The starting design is an antibody Fv that sits across a helical stretch and a neighbouring strand of its target, an EthD family reductase from unclassified Cyanobacteriota. Every structure and binding outcome here is computed rather than measured.

Target sequence: MTVSFFAIYKVPADKAVFDAHYFGTHRQLAQAIPGLLDYRINRVVASQMGESDLHMIVELVFESHSALKAAMASPQAKVAAQDVLKFGGEVVRFYVTEPASGPVI

Starting design: VH: QVQLVQSGAEVKKPGSSVKVSCKASGDTYRVFSISWVRQAPGQGLEWMGGINLLLGDINYAPKFQDTVTITADKSTNTVYMEMRSLRSEDTAVYYCASSNSIVSLYGGLAPWGQGTLVTVSS VL: QSALTQPASVSGSPGQSITISCTGTSSDMGDDSYVSWYQQHPGKAPKLMIFDNSKRASGVSNRFSGSKSGNTASLTISGLQVEDEADYYCSSSKSSSSILVFGGGTKLTVL

Backbone model:
Amino acid sequence: MTVSFFAIYKVPADKAVFDAHYFGTHRQLAQAIPGLLDYRINRVVASQMGESDLHMIVELVFESHSALKAAMASPQAKVAAQDVLKFGGEVVRFYVTEPASGPVI
Amino acid sequence: QVQLVQSGAEVKKPGSSVKVSCKASGDTYRVFSISWVRQAPGQGLEWMGGINLLLGDINYAPKFQDTVTITADKSTNTVYMEMRSLRSEDTAVYYCASSNSIVSLYGGLAPWGQGTLVTVSS
Amino acid sequence: QSALTQPASVSGSPGQSITISCTGTSSDMGDDSYVSWYQQHPGKAPKLMIFDNSKRASGVSNRFSGSKSGNTASLTISGLQVEDEADYYCSSSKSSSSILVFGGGTKLTVL
């Protein structure tokens, strides 16, 4: 059963500065995290009314909780976490999820 | 804003155990970790251990690994520290504190609870 | 014995600058460690002053500054004031070991 680590970013003070750093620097650092099965970067392009309060939704997929814990203890994850502070520390939230399976409403 | 409120002072006999609570309130989604730190009368600060609230990992200082258990109850936003086999030298103020940093897990402790005095005497 | 070494006491006069040192081994204070500094007045919980080696905590006066070079960290207090008289503790945290250690503490006296 895979697990996902989400980094969800609210709208930053300057979207262009955020995006330039994310795609110019951070993405390569996150890609280096060991045990990644998939890395999904989703720009928020629409919301129900007005401008969205979210800017970007990022998902890192791992094969298990153990793989996620090992990945987050790695030097590469430490470097990625330090880099988040440079562009997104005030707006980021983290979540760990499991796939819902079986009859889910 | 996060606030940490601890349970009240306790008086215990040697050989018994104590369980101190630390309840988080306010913007609790910002609490990344909770540490337990003790201070014996007239002495310095001593880190006992902590819990990573996102991943569930619990880490102990080697000195406390066999006598301290840290647990969390997410339904009540409360973290507990239980210390067993109490000795008179375990008389101290016990603090809980939250991390102010996402990079160092337990670094940058703020805010702190008000402290819980545990007195161990016969 | 504390993992990090601090002087037992330091003193200064109002308006002066003072520095408190914090030294450890490479395993406690090496390149992957993050130093914090705490102020504690008698009967109170510690207050975070500096974190991540040099970042000032919210609401802390710019008279307080921190630095780290090699295995030694320093807290500098400029424009010393009577209310700065307190105990000061350094700490070091490593994400690789998931351990926090404190220094033995320094009593600052303002004369």

Numbering runs sequentially along each chain. Antibody residues are marked heavy or light, and all others belong to the target.

Heavy L54 nestles against target F5, F94, Y95 and V96. Heavy F32 and heavy I102 also meet F94, while heavy L55 covers L68 and M72, and heavy V103 lies against A81, Q82 and L85. Among the polar contacts, heavy D57 forms a salt bridge with K69, heavy Y29 hydrogen-bonds to R93, and light Y34 to Q82. Heavy R30 sits near the similarly charged R93.

## Candidate 1: heavy 32

According to the model, F to L at heavy position 32 leaves binding about the same. The phenylalanine rests on target F94, whereas the smaller leucine finds no lasting partner, so this aromatic contact seems dispensable. The starting design remains the parent, the best so far on which each candidate is built.

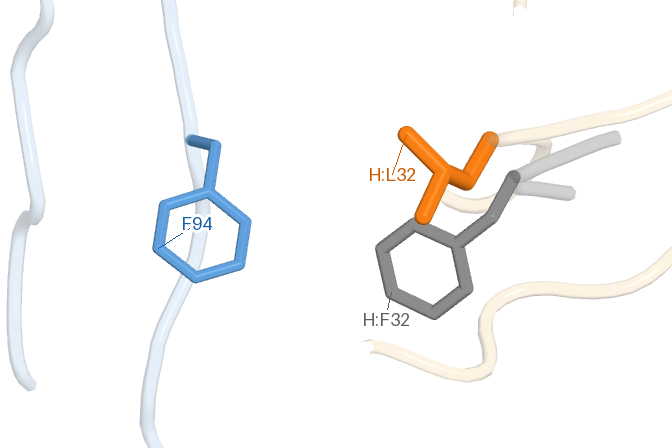
F to L at heavy 32 beside target F94, with the old side chain gray, the new one orange and the target blue. In every panel, a dashed line is a polar contact in that particular model; the text follows the consensus of the predictions, so the two can differ.

## Candidate 2: heavy 56 and 106

For G to D at heavy position 56 together with Y to G at heavy position 106, the computed verdict is beneficial. The new aspartate grazes target K69, a favorable charge match, while neither residue at heavy 106 holds a contact. These sparse contacts don't reveal which mutation helps. Both carry forward.

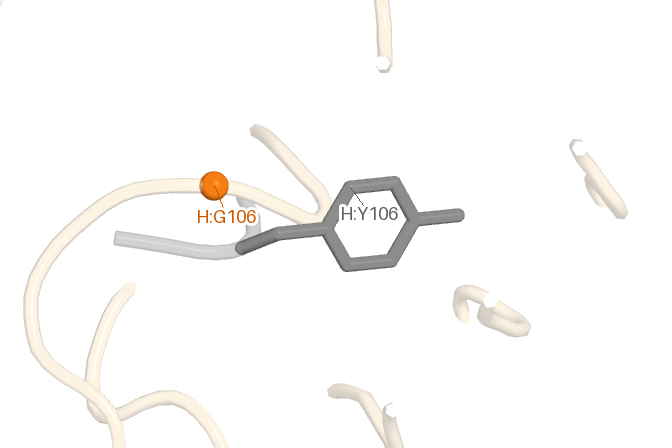
Y to G at heavy 106, with the old binder overlaid on the new pose and no target residue near enough to draw.

## Candidate 3: heavy 30

With R to V at heavy position 30, predicted binding is weaker than in the parent. Arginine just reaches target G89 and E90, and valine falls short. Losing a positive charge near the acidic E90 may be the cost, and arginine stays.

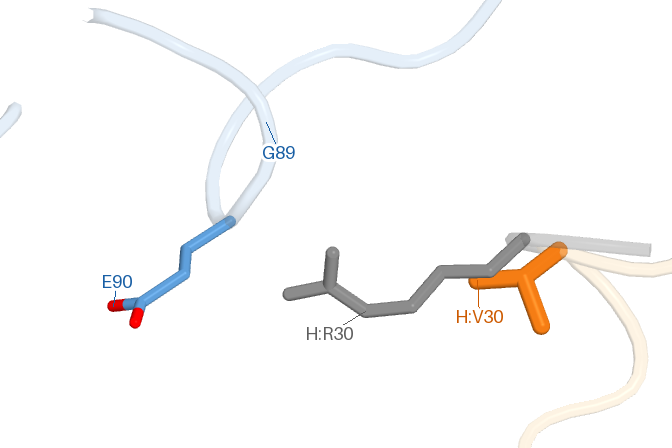
R to V at heavy 30, with target G89 and E90.

## Candidate 4: heavy 54

Changing L to W at heavy position 54 makes the modelled hold far looser. Leucine fits against target F5, F94, Y95 and V96, but with tryptophan the antibody cannot be placed reliably. The double ring is probably too bulky for this hydrophobic patch. Leucine stays.

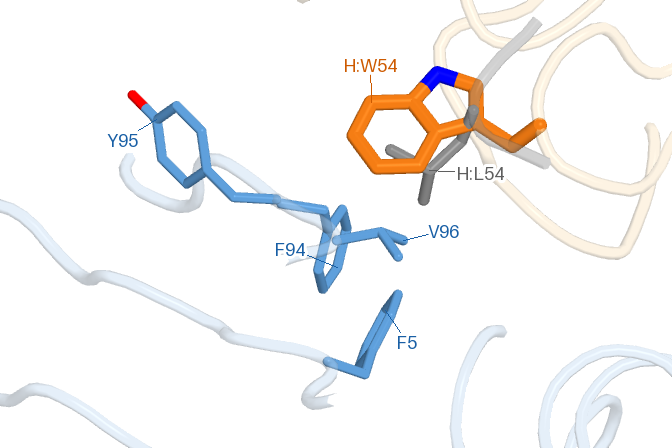
L to W at heavy 54, with target F5, F94, Y95 and V96.

## Candidate 5: heavy 101

S to E at heavy position 101 is expected to improve binding greatly. Serine has no stable partner, whereas glutamate lies against target K78 and Q82, forming a salt bridge with the first and a hydrogen bond with the second. Its reach and negative charge appear to suit this helix. Nearby, contact grows at L85, while heavy L55 leaves M72 and heavy V103 leaves A77 and K78. This becomes the parent.

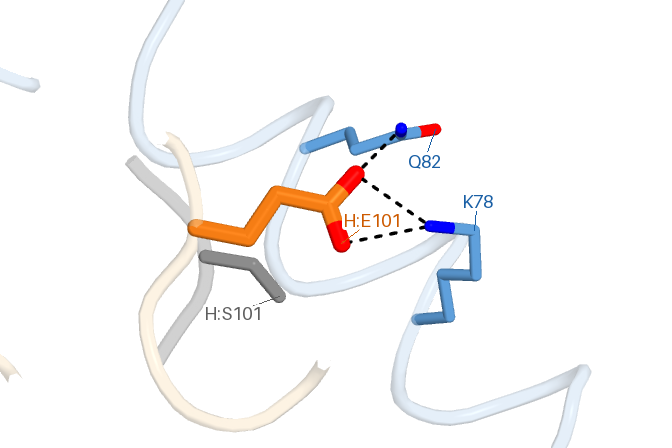
S to E at heavy 101, with target K78 and Q82.

## Candidate 6: light 96

If S becomes F at light position 96, binding is predicted to be far poorer. Serine only brushes target A73. Phenylalanine settles on M72, but the antibody shifts, breaking the salt bridge from heavy E101 to K78 and parting heavy F32 from L85. Accommodating the ring seems to cost more than it earns, and it is dropped.

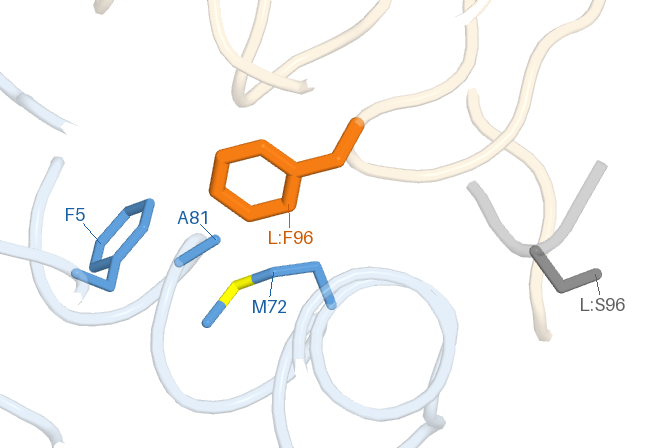
S to F at light 96, with target F5, M72 and A81 and the old binder overlaid on the new pose.

## Candidate 7: light 55

The model finds binding essentially unaffected by K to S at light position 55. Lysine's hydrogen bond to target Q82 disappears, perhaps cheaply because Q82 has other partners in heavy E101 and light D52. The parent is unchanged.

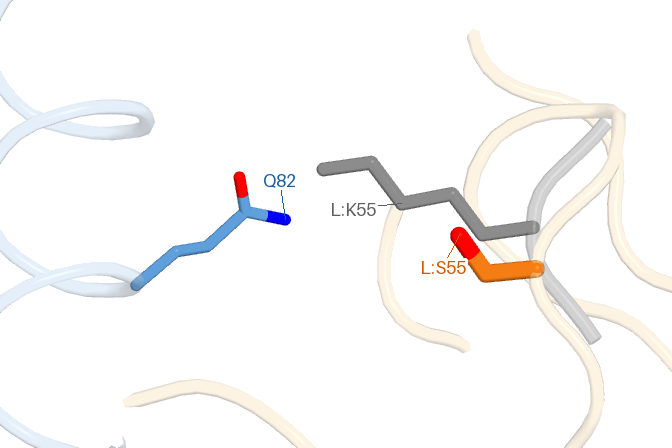
K to S at light 55, with target Q82.

## Candidate 8: heavy 101 and 104

Pairing E to S at heavy position 101 with S to N at heavy position 104 is predicted to be strongly detrimental. Asparagine touches target K78 more fully than the serine it replaces, but glutamate's bonds to K78 and Q82 vanish, and the surrounding contacts revert. Undoing candidate 5 plausibly contributes, though asparagine's own effect is not isolated. Neither mutation is kept.

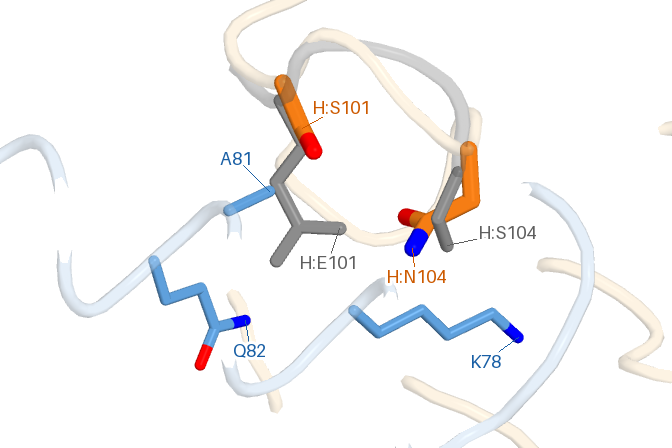
E to S at heavy 101 and S to N at heavy 104, with target K78, A81 and Q82.

## Candidate 9: light 52

With D to Q at light position 52, computed binding is far weaker than in the parent. Aspartate makes a salt bridge with target K78 and a hydrogen bond to Q82. Neutral glutamine merely skims Q82, and heavy E101 also sits less closely against both residues. This site appears to favor a negative charge, and aspartate stays.

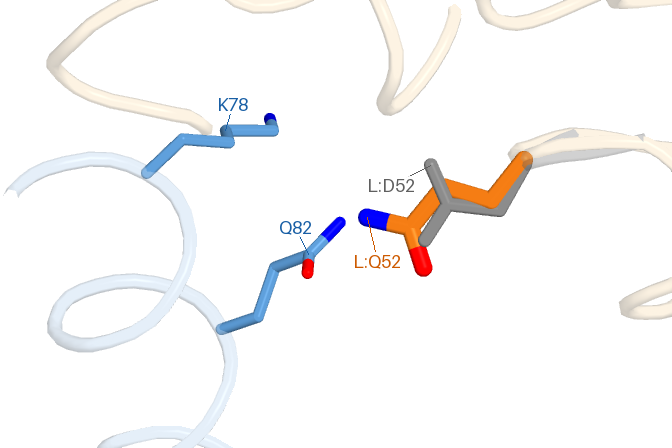
D to Q at light 52, with target K78 and Q82 and the old binder overlaid on the new pose.

## Candidate 10: heavy 103

Changing V to T at heavy position 103 tightens the predicted hold. Valine touches target M72, while threonine adds A77 and K78. Heavy L55 regains M72 and heavy S104 hydrogen-bonds to its backbone, although heavy F32 and heavy E101 lose some close contact. Trading a methyl for a hydroxyl may let the loop settle better against the target. Threonine carries forward.

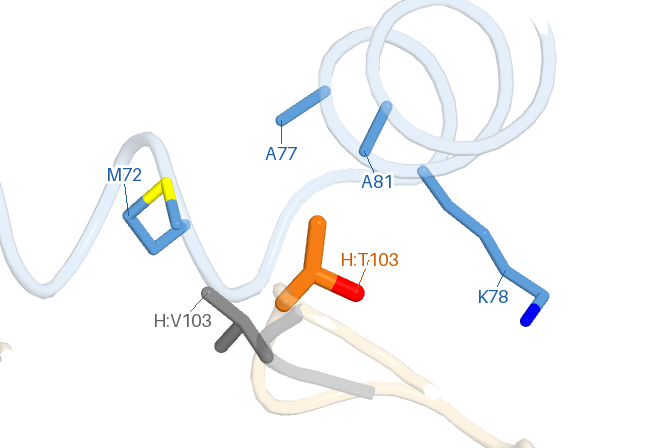
V to T at heavy 103, with target M72, A77, K78 and A81.

## Candidate 11: heavy 106

G to E at heavy position 106 is expected to weaken binding. Glycine lies just within reach of target K78, yet glutamate forms no lasting contact despite its complementary charge. Heavy T103 loses K78, and heavy S104 loses its hydrogen bonds to M72. The loop's shape may depend on the small, flexible glycine, which stays.

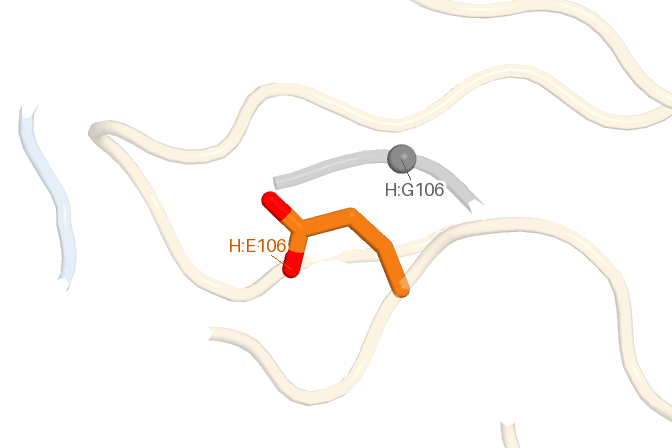
G to E at heavy 106, with the old binder overlaid on the new pose and no target residue near enough to draw.

## Candidate 12: heavy 54 and 107

If L to Y at heavy position 54 is combined with G to Q at heavy position 107, predicted binding is much poorer. Tyrosine keeps target F94 and V96 but loses F5 and Y95, and glutamine gives up glycine's faint contact with K78. Heavy I102 moves from A81 and L85 to F5. Either larger side chain could disturb the fit, and both are discarded.

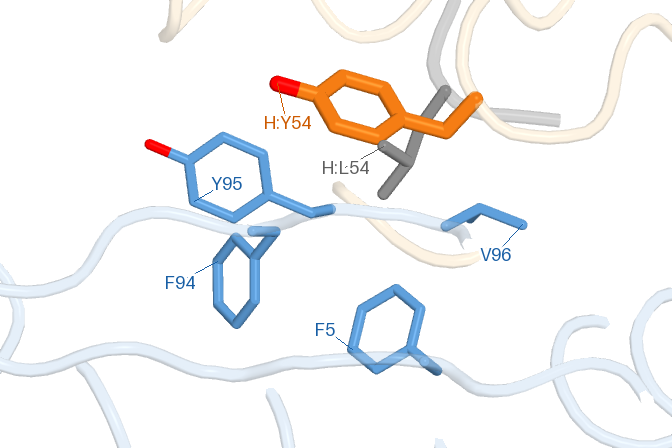
L to Y at heavy 54, with target F5, F94, Y95 and V96.

## Candidate 13: heavy 54 and 55

According to the model, L to F at heavy position 54 plus L to N at heavy position 55 sharply decreases binding. The leucines cover the target's F94 patch and its L68 and M72, and without them no dependable placement emerges. Aromatic bulk, a polar amide on a greasy surface, or both could be responsible. The leucines stay.

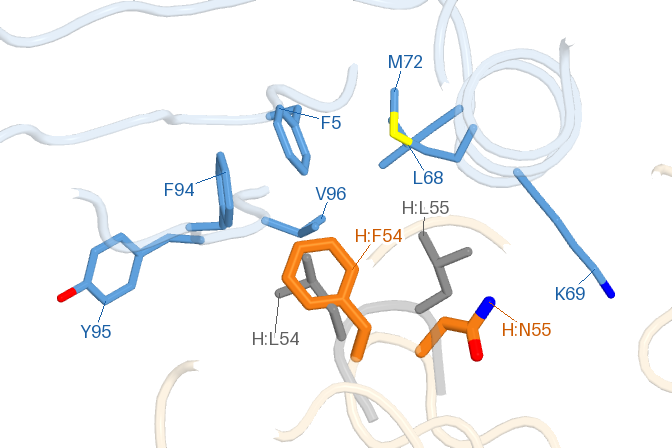
L to F at heavy 54 and L to N at heavy 55, with target F5, L68, K69, M72, F94, Y95 and V96.

## Candidate 14: heavy 101

For E to S at heavy position 101 alone, the computed verdict is detrimental. The salt bridge to target K78 goes, as does the hydrogen bond from heavy L105's backbone to that lysine. Glutamate may both attract K78 and position it for other partners, and it is retained.

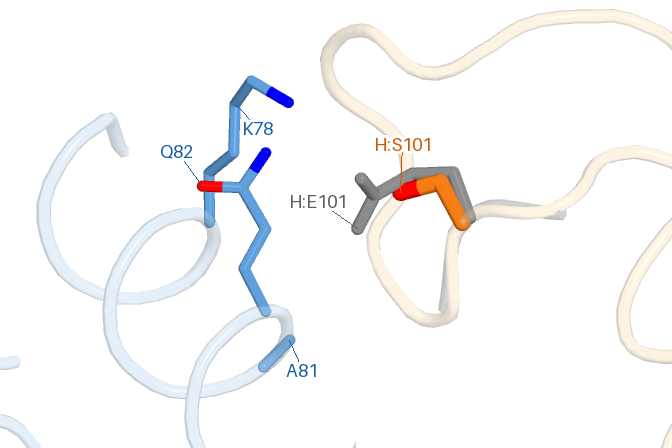
E to S at heavy 101, with target K78, A81 and Q82.

## Candidate 15: heavy 57

With D to N at heavy position 57, modelled binding is weaker than in the parent. Aspartate's salt bridge with target K69 gives way to a glancing touch, and heavy T103 slips off K78. The two side chains are nearly the same size, so charge is the likely difference. Aspartate stays.

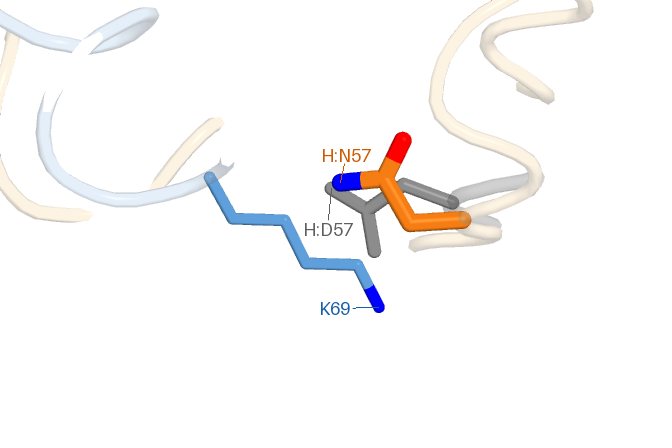
D to N at heavy 57, with target K69.

## Candidate 16: heavy 29

Changing Y to F at heavy position 29 leaves the predicted hold about as tight as before. Both rings lean on target R93, suggesting that the hydroxyl adds little. Heavy R30 loses a salt bridge with E90 at no evident cost. The parent stands.

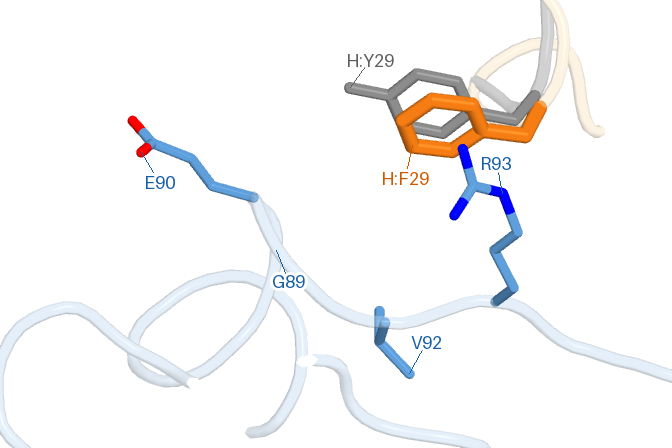
Y to F at heavy 29, with target G89, E90, V92 and R93.

## Candidate 17: heavy 104

S to L at heavy position 104 is expected to improve binding. Serine hydrogen-bonds to the backbone of target M72 through both its side chain and its backbone. Leucine keeps the backbone bond and spreads over K69, M72 and A73, and that buried surface apparently outweighs the lost hydroxyl. The mutation is kept.

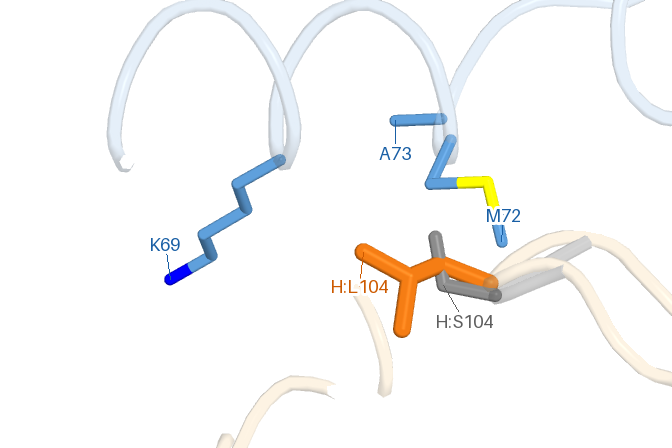
S to L at heavy 104, with target K69, M72 and A73.

## What this target wants

Candidate 17 is the best overall, with a confidently modelled interface and far better predicted binding than the start. Its mutations are all in the heavy chain: G to D at 56, S to E at 101, V to T at 103, S to L at 104 and Y to G at 106.

Final design: VH: QVQLVQSGAEVKKPGSSVKVSCKASGDTYRVFSISWVRQAPGQGLEWMGGINLLLDDINYAPKFQDTVTITADKSTNTVYMEMRSLRSEDTAVYYCASSNEITLLGGGLAPWGQGTLVTVSS VL: QSALTQPASVSGSPGQSITISCTGTSSDMGDDSYVSWYQQHPGKAPKLMIFDNSKRASGVSNRFSGSKSGNTASLTISGLQVEDEADYYCSSSKSSSSILVFGGGTKLTVL

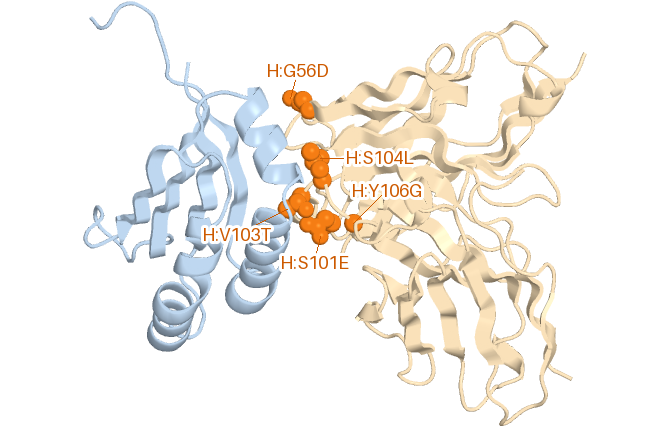
The final complex, with the target pale blue, the binder pale orange and side chains that differ from the start as orange spheres.

The predictions favor an aliphatic center: leucine at heavy 54 on the target's F5, F94, Y95 and V96 patch, flanked by heavy L55 and heavy I102. Around target M72, they prefer a compact threonine at heavy 103 and a hydrophobic leucine at heavy 104. They also favor acidic partners for the target's lysines, with heavy D57 facing K69, and heavy E101 and light D52 sharing K78. Arginine fares better than valine at heavy 30, and glycine better than glutamate at heavy 106, while heavy 29, heavy 32 and light 55 tolerate the substitutions tried.

The same predictions argue against neutralizing those acids, placing aromatic rings at heavy 54, or adding bulk at light 96, where a new contact comes with a shift in the whole pose.